The target is a polymerase nucleotidyl transferase domain-containing protein.

Target sequence: MAAADEILSSIKSQVLAVVPGAKVLLFGSRAYGVPTSESDWDILILTEQPVDSAIKKNIHTNLFPLSVKIGAFINTLTVQKDDWENNPSYYSLHQTVKSRMVQA

Starting binder: MSDFKEILERIEDFVEDGDIDRLIIALYILRDLIEKESDGEDKHNLLKQIDKLMRKFRRGKRNPFTIEQIFIQFHAMLDYLEKQ

A model of the two together, with the target as the first chain:
């Protein structure tokens, strides 16, 4: 469909350019809420490789022009897959995100 | 416009990692700069984005994740503007 599907596809393409093989998942109001045209895009990125500040910066450098074009922020939570599954710090987020996500 | 990019560099230098008070000030300065100096089609959306970042501060959303996202978006915006 239309603009929303194209935007999500574009987000996925920009993320995969930085972190090939990552799983890209939509959550938040655009996945299961009542969004407006200005609502944030909340994106969970589960990477194969370790995550550092350079990877996070590069993802946002790639995404920002798209965010300007669409008039909405694209927020990311970038976590290595093993860390997401095994680190207790993320367990509260699992319940909030896992039951409400839409795969990109 | 060398003054525009020079001001962007001064704004970036003014904001240090984790300095929320300086970031708030920088957002006000950047908003004024864009309103006065930008006339592209992206001006409206950039101003809306800055206003939204300011609203997140005003509403007291000071948790570490929200703070990190505001800094990341701020720096991404500066990178975008420097390339224009």
């Amino acid at each position: 469909m239309a603009a929303a599907d194209e935007i999500l596809s574009s987000i996925k393409s920009q993320v995969l350019a930085v972190v090939p093989g990552a799983k890209v998942l939509l959550f938040g109001s655009r996945a299961y809420g009542v969004p407006t045209s200005e609502s944030d895009w909340d994106i969970l990125i589960l990477t194969e490789q370790p995550v550092d500040s350079a990877i996070k910066k590069n993802i946002h450098t790639n995404l920002f022009p798209l965010s300007v074009k669409i008039g909405a922020f694209i927020n990311t939570l970038t976590v290595q897959k093993d860390d997401w599954e095994n680190n207790p710090s993320y367990y509260s987020l699992h319940q909030t995100v896992k039951s409400r996500m839409v795969q990109a | 416009m060398s003054d525009f990019k020079e001001i962007l560099e001064r704004i970036e230098d003014f904001v240090e990692d984790g300095d929320i008070d300086r970031l708030i000030i920088a957002l006000y300065i950047l908003r004024d700069l864009i309103e006065k100096e930008s006339d592209g089609e992206d001006k409206h959306n950039l101003l809306k984005q800055i206003d939204k970042l300011m609203r997140k501060f005003r509403r007291g959303k000071r948790n570490p994740f929200t703070i990190e996202q505001i800094f990341i978006q701020f720096h991404a915006m500066l990178d975008y503007l420097e390339k224009q």

All structures and effects described here are computed from predictions of the binding interface, not measured.

## Design 1: Phe65Ala, Glu68Gln, Tyr80Leu

On the binder's fourth helix, Phe65 touches target Leu77, Glu68 forms a salt bridge with target Lys56, and Tyr80 covers target Phe64, Pro65 and Val68. Were the binder to take on Phe65Ala, Glu68Gln and Tyr80Leu, the predicted result would be a large loss of binding. The variant cannot be placed reliably on the target. Two rings and a charge disappear together, so no single edit can be blamed.

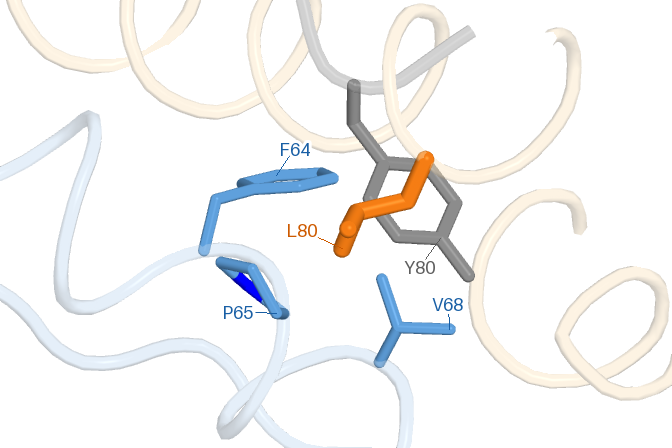
Tyr80Leu, laid onto the earlier pose, beside target Phe64, Pro65 and Val68, with the old side chain gray, the new one orange and target residues blue. Each close-up shows one of several predicted models, with close polar atoms joined by dashes; only those that persist from model to model count as bonds in the text.

## Design 2: Asn45Thr, Gln49Phe, Met77Trp

On the binder's third helix, Asn45 hydrogen-bonds to the target's Val68 backbone, while Gln49 bonds to target Ser67 and touches Phe73. Binder Met77 meets target Phe64. The predicted outcome of Asn45Thr, Gln49Phe and Met77Trp for engagement of the target is a large loss. No dependable docking emerges. Crowding by the new rings and lost hydrogen bonds are both plausible causes.

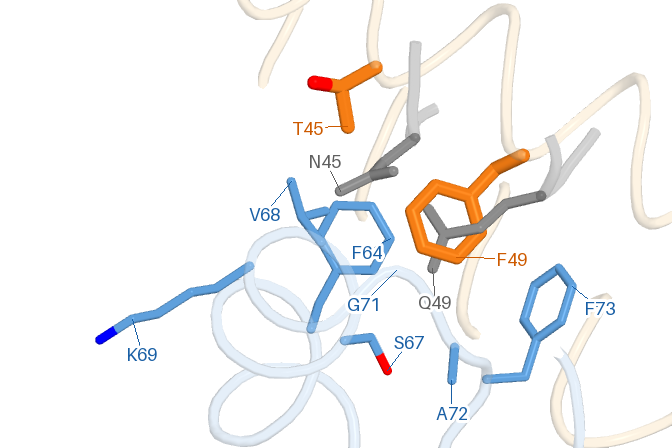
Gln49Phe and Asn45Thr near target Phe64, Ser67, Val68 and Phe73.

## Design 3: Tyr80Arg

Binder Tyr80 lies over Phe64, Pro65 and Val68 on a target helix. The Tyr80Arg variant is set against the running best, still the starting binder, and its predicted binding is far inferior. Its placement is uncertain. A flexible, charged side chain is probably a poor cover for this nonpolar patch.

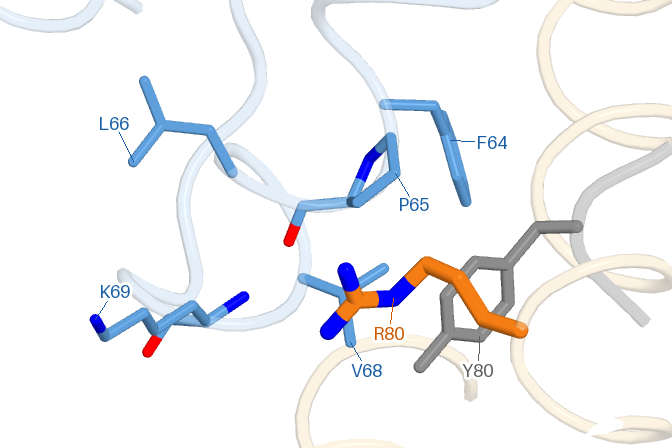
Tyr80Arg, laid onto the earlier pose, near target Phe64, Pro65 and Val68.

## Design 4: Ala76Val

Binder Ala76, on the fourth helix, sits against target His60 and Phe64. Were it to become valine, the modelled result would be weaker binding. Valine touches the same residues, but binder Glu68 loses its salt bridge to target Lys56. The space may be tight enough that a branched side chain nudges the helix.

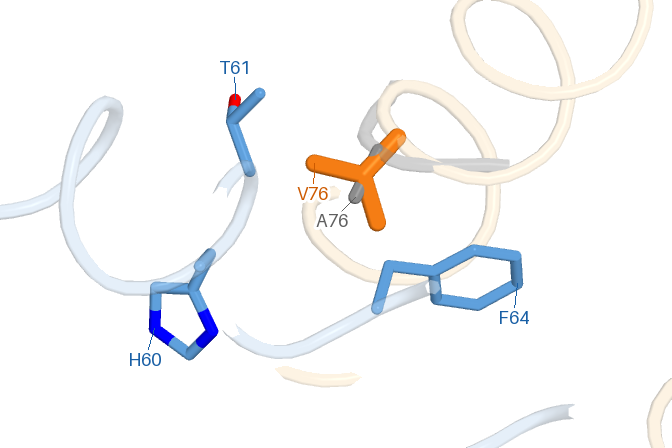
Ala76Val beside target His60, Thr61 and Phe64.

## Design 5: Tyr80Ile

This edit swaps the binder's ring over target Phe64, Pro65 and Val68 for a branched hydrocarbon. The computed outcome of Tyr80Ile is a large loss of engagement. The prediction settles on no clear binding mode. Hydrophobicity alone seems insufficient, perhaps because isoleucine lacks a ring's reach and flat face.

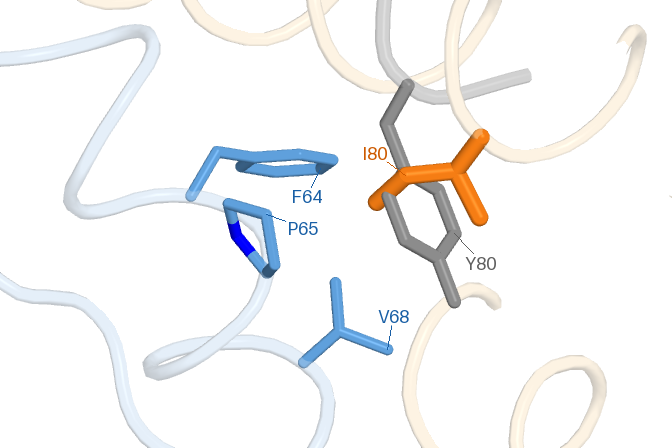
Tyr80Ile beside target Phe64, Pro65 and Val68.

## Design 6: Phe65Pro

Binder Phe65, near the start of the fourth helix, rests on Leu77 in a target strand. Set against the running best, Phe65Pro is predicted to bind far more weakly. No trustworthy complex results. Proline both removes the aromatic ring and constrains the backbone, and either could be responsible.

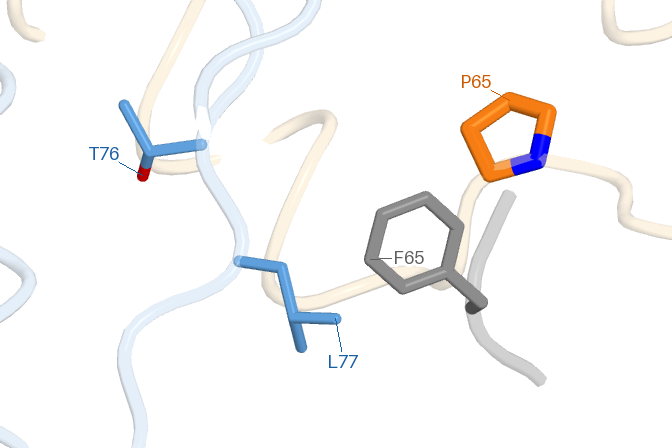
Phe65Pro, laid onto the earlier pose, near target Thr76 and Leu77.

## Design 7: Gln69Tyr

Binder Gln69 hydrogen-bonds from the fourth helix to the backbone of target Thr76. Were the binder to take on Gln69Tyr, predicted binding would be about unchanged. Tyrosine instead bonds to target Asp40 and touches Phe73 and Asn75. Binder Arg55 gains a salt bridge to target Glu38, while binder Lys48 and Lys56 lose theirs. The exchanges appear to cancel, and the edit is not kept.

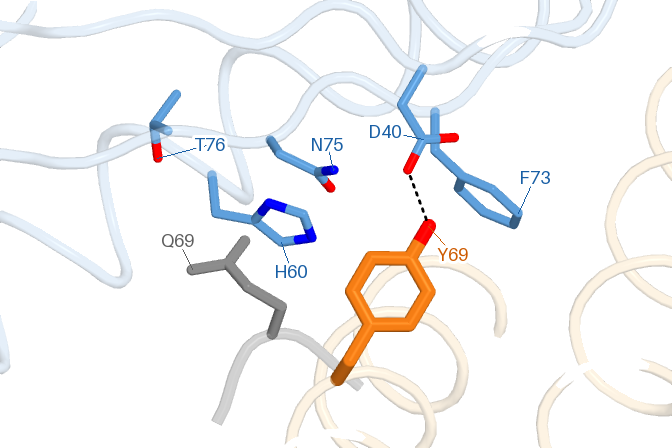
Gln69Tyr among target Asp40, Phe73, Asn75 and Thr76.

## Design 8: Tyr80Phe

This edit removes the hydroxyl from the binder's ring over target Phe64, Pro65 and Val68. The predicted outcome of Tyr80Phe for engagement is essentially no change. Phenylalanine covers the same patch, although binder Asp79 loses its salt bridge to target Lys57. The ring therefore seems to matter more than the hydroxyl. Tyrosine stays.

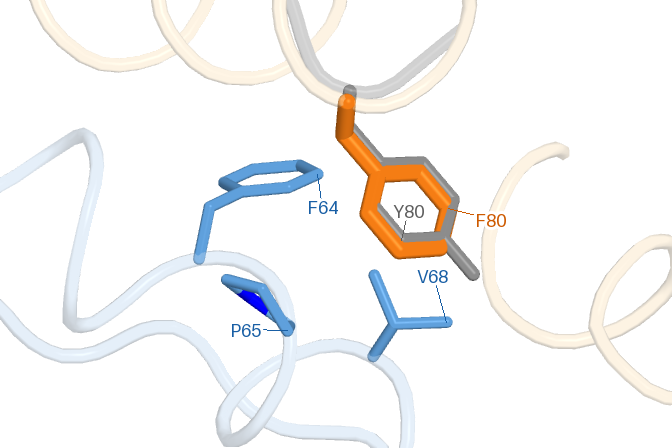
Tyr80Phe beside target Phe64, Pro65 and Val68.

## Design 9: Leu53Met

Binder Leu53, on the third helix, touches Phe73 in a target loop. The Leu53Met variant is set against the running best, and its predicted binding is superior. Methionine keeps that contact, binder Gln49 now reaches target Phe64, and the bridge from binder Asp79 to target Lys57 drops out. An unbranched, flexible chain may settle more comfortably around the target's ring. Leu53Met is carried forward.

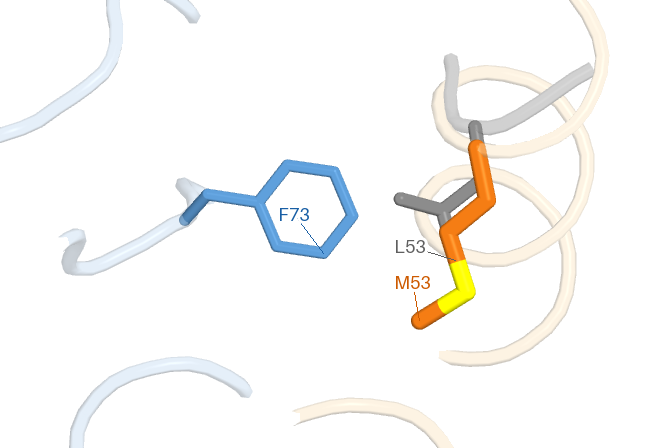
Leu53Met beside target Phe73.

## Design 10: Gln69Thr

In the running best, Gln69 touches target Asn75 and bonds to the Thr76 backbone. Were it to become threonine, the expected result would be a loss of binding. Threonine makes no lasting contact, and binder Gln73 loses its hydrogen bond to target Asn75. The side chain is probably too short to reach the strand.

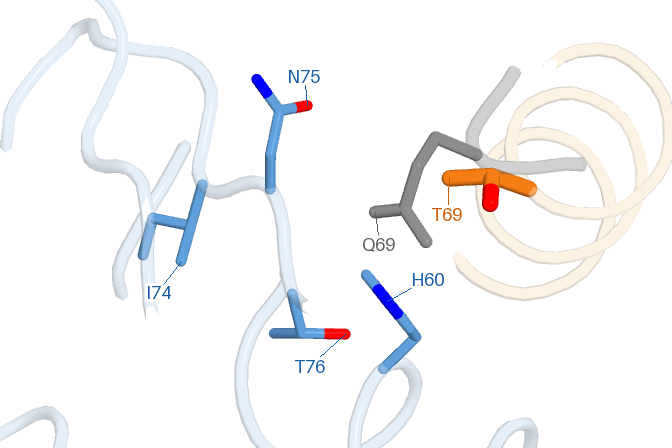
Gln69Thr near target His60, Ile74, Asn75 and Thr76.

## Design 11: Ile72Tyr

Binder Ile72, on the fourth helix, meets Lys56 and His60 on the target helix. The predicted outcome of Ile72Tyr for engagement is a large improvement. Tyrosine keeps both partners and adds target Lys57, while binder Gln69 gains a hydrogen bond to His60. A broad ring with a polar tip likely suits this surface, lying along histidine and the lysines' hydrocarbon stems. Ile72Tyr joins Leu53Met in the running best.

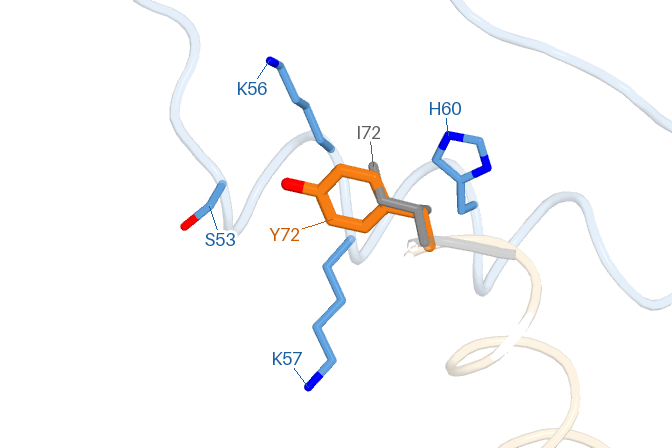
Ile72Tyr beside target Ser53, Lys56, Lys57 and His60.

## Design 12: Met77Leu

Binder Met77 leans on target Phe64 from the fourth helix. Compared with the running best, Met77Leu is modelled as the weaker binder. Leucine still touches Phe64, but contacts shift nearby: binder Gln49 leaves Phe64 and binder Phe65 leaves target Thr76, while others form. Leucine's branching may fit awkwardly here.

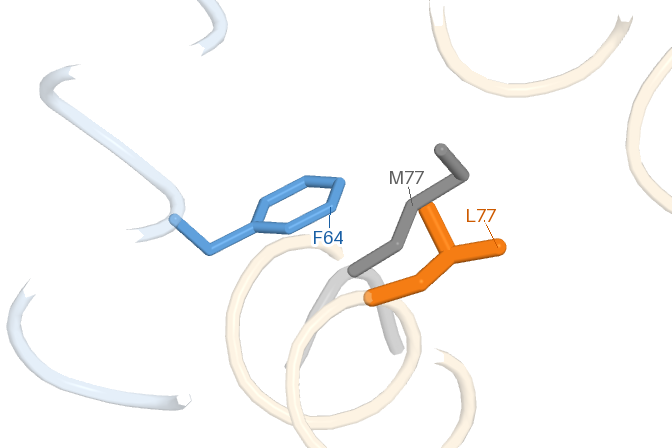
Met77Leu beside target Phe64.

## Design 13: Met77Ala

This edit trims the binder's Met77, against target Phe64, to a methyl group. Were the binder to take on Met77Ala, predicted binding would stay about the same. Alanine still touches Phe64, and binder Met53 now reaches it too, possibly making up for the lost bulk. Given the leucine result, shape seems more important here than size. Methionine is retained.

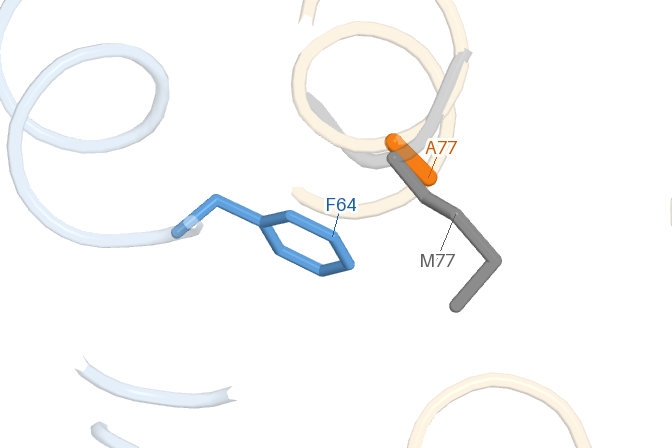
Met77Ala beside target Phe64.

## Design 14: Tyr80Ser

Here a small polar side chain replaces the binder's ring over target Phe64, Pro65 and Val68. The computed outcome of Tyr80Ser is a large loss of engagement. Serine touches only Phe64, leaving Pro65 and Val68 behind. Together with arginine, isoleucine and phenylalanine, this suggests that the patch needs aromatic cover.

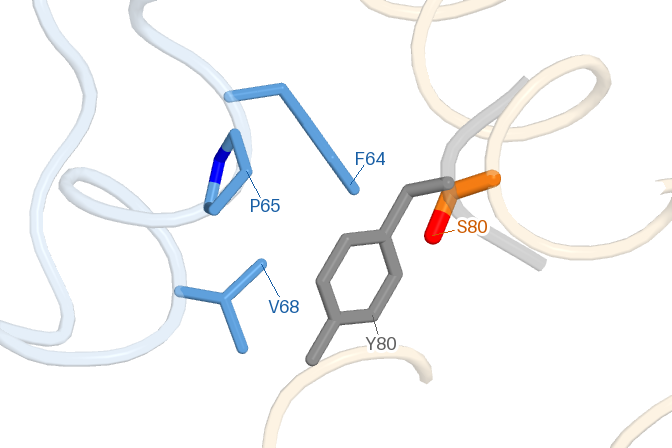
Tyr80Ser near target Phe64, Pro65 and Val68.

## Design 15: Glu6Arg, Gln49Asn, Gln73Asn

Binder Glu6, on the first helix, has no regular target partner. Binder Gln49 touches target Phe64 and Phe73 and bonds to Ser67, while binder Gln73 touches target Phe73 and bonds to Asn75 and the Ile74 backbone. With Glu6Arg, Gln49Asn and Gln73Asn set against the running best, predicted binding is superior.

Arg6 also lacks a partner. Both asparagines touch target Phe64 and Phe73 without the former hydrogen bonds, and binder Lys48 gains a bond to the target's Gly71 backbone. Shorter side chains may let the surfaces nestle closer, but no edit can be credited individually. All three are carried forward.

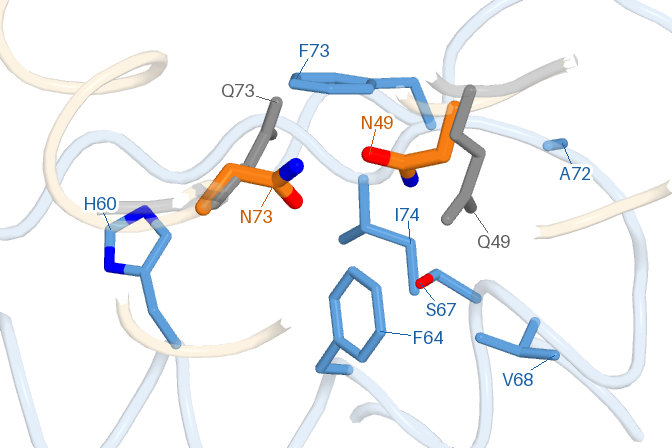
Gln49Asn and Gln73Asn near target Phe64, Ser67, Phe73 and Ile74.

## Design 16: Gln69Glu

Binder Gln69 now hydrogen-bonds to target His60 and the Thr76 backbone. Were it to become glutamate, the predicted result would be a large loss of binding. The His60 bond survives, the Thr76 bond does not, and binder Asn73 leaves target Phe64. Glutamate cannot donate a hydrogen bond as glutamine does, and its charge may be poorly compensated in this setting.

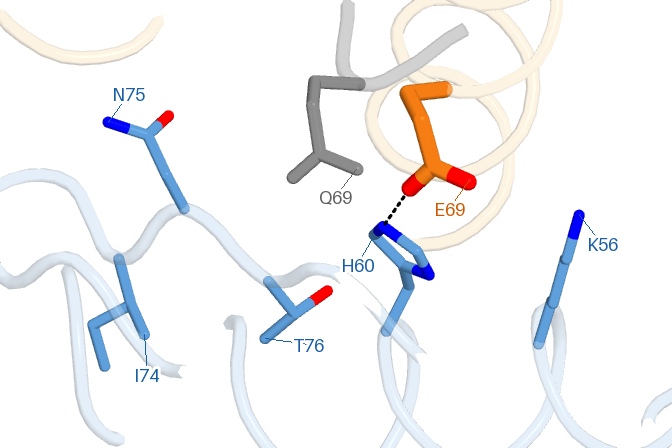
Gln69Glu near target Lys56, His60 and Thr76.

## Design 17: Lys56His, Glu68Asp, Gln69Glu

Binder Lys56 pairs with target Asp40 and touches Phe73, binder Glu68 pairs with target Lys56, and binder Gln69 bonds to target His60 and Thr76. The predicted outcome of Lys56His, Glu68Asp and Gln69Glu for engagement is little change.

Binder His56 loses touch with the target, while Asp68 keeps its salt bridge. Glu69 now also pairs with target Lys56 and bonds to His60 and Thr76, and binder Pro64 reaches target Phe27 and Leu93. The accompanying edits thus offset the glutamate's cost, perhaps by letting it find a charged partner. None is kept.

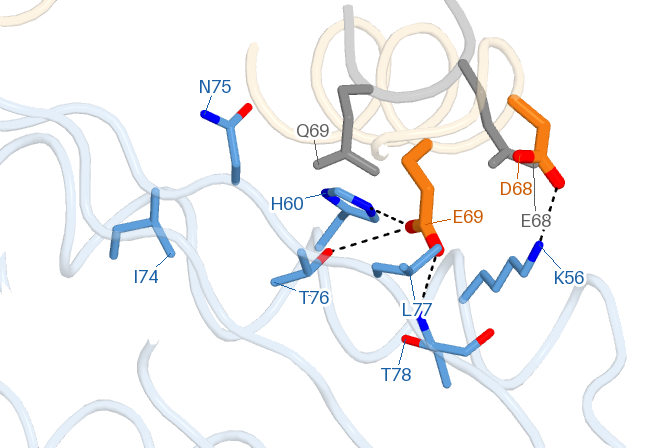
Gln69Glu and Glu68Asp near target Lys56, His60 and Thr76.

## Design 18: Met53Ile, Gln69Arg, Tyr72Asp

Binder Met53 touches target Phe73, Gln69 bonds to target His60 and Thr76, and Tyr72 covers target Lys56, Lys57 and His60. The variant with Met53Ile, Gln69Arg and Tyr72Asp is set against the running best, and its predicted binding is far inferior. It has no convincing position on the target. Losing the ring is a likely contributor, though arginine near target Lys56 or branching at binder position 53 could also hurt.

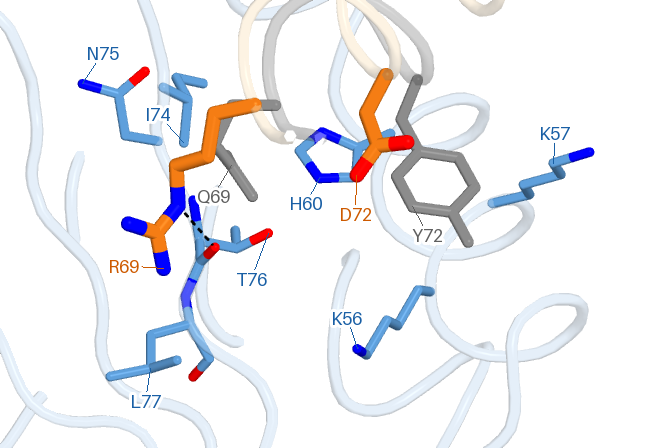
Gln69Arg and Tyr72Asp near target Lys56, Lys57, His60 and Thr76.

## Design 19: Arg58Lys, Tyr72His, Met77Ala

Binder Arg58 makes no persistent target contact, Tyr72 covers target Lys56, Lys57 and His60, and Met77 touches target Phe64. Were the binder to take on Arg58Lys, Tyr72His and Met77Ala, the expected result would be a loss of binding. Each position keeps the partners it had, but binder Asn73 leaves target Phe64. Since Met77Ala was neutral in an earlier background, the smaller ring is a reasonable but unproven suspect.

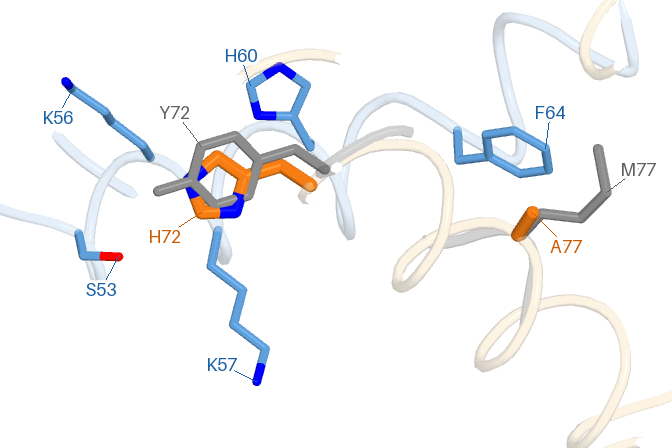
Tyr72His and Met77Ala near target Lys56, Lys57, His60 and Phe64.

## What the predictions favor

The overall best is design 15, carrying Glu6Arg, Gln49Asn, Leu53Met, Ile72Tyr and Gln73Asn. Its interface is confidently modelled, and it is predicted to bind far better than the start.

Final binder: MSDFKRILERIEDFVEDGDIDRLIIALYILRDLIEKESDGEDKHNLLKNIDKMMRKFRRGKRNPFTIEQIFYNFHAMLDYLEKQ

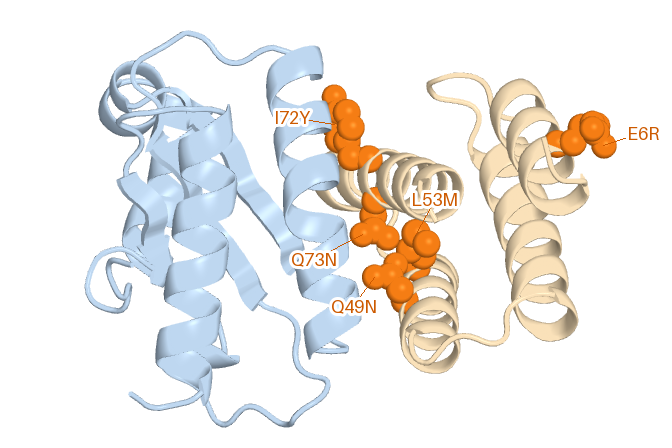
The final complex, with the target pale blue, the binder pale orange and side chains that differ from the start as orange spheres.

The predictions favor aromatic rings at two places on the binder's fourth helix: tyrosine at 72, across target Lys56, Lys57 and His60, and tyrosine or phenylalanine at 80, over target Phe64, Pro65 and Val68. Between them, they favor alanine at 76 and methionine or alanine at 77.

Around target Phe73 and Phe64, they favor methionine at binder position 53, with asparagines at 49 and 73, though those were tested only within a group. Binder position 69 suits a long, neutral hydrogen-bond donor such as glutamine. The best design also retains Phe65 against the target strand, and salt bridges from binder Lys52 and Lys56 to target Asp40 and from binder Glu68 to target Lys56.

On the binder, the predictions argue against nonaromatic residues at 80, valine at 76, leucine at 77, proline at 65, and threonine or an uncompensated glutamate at 69.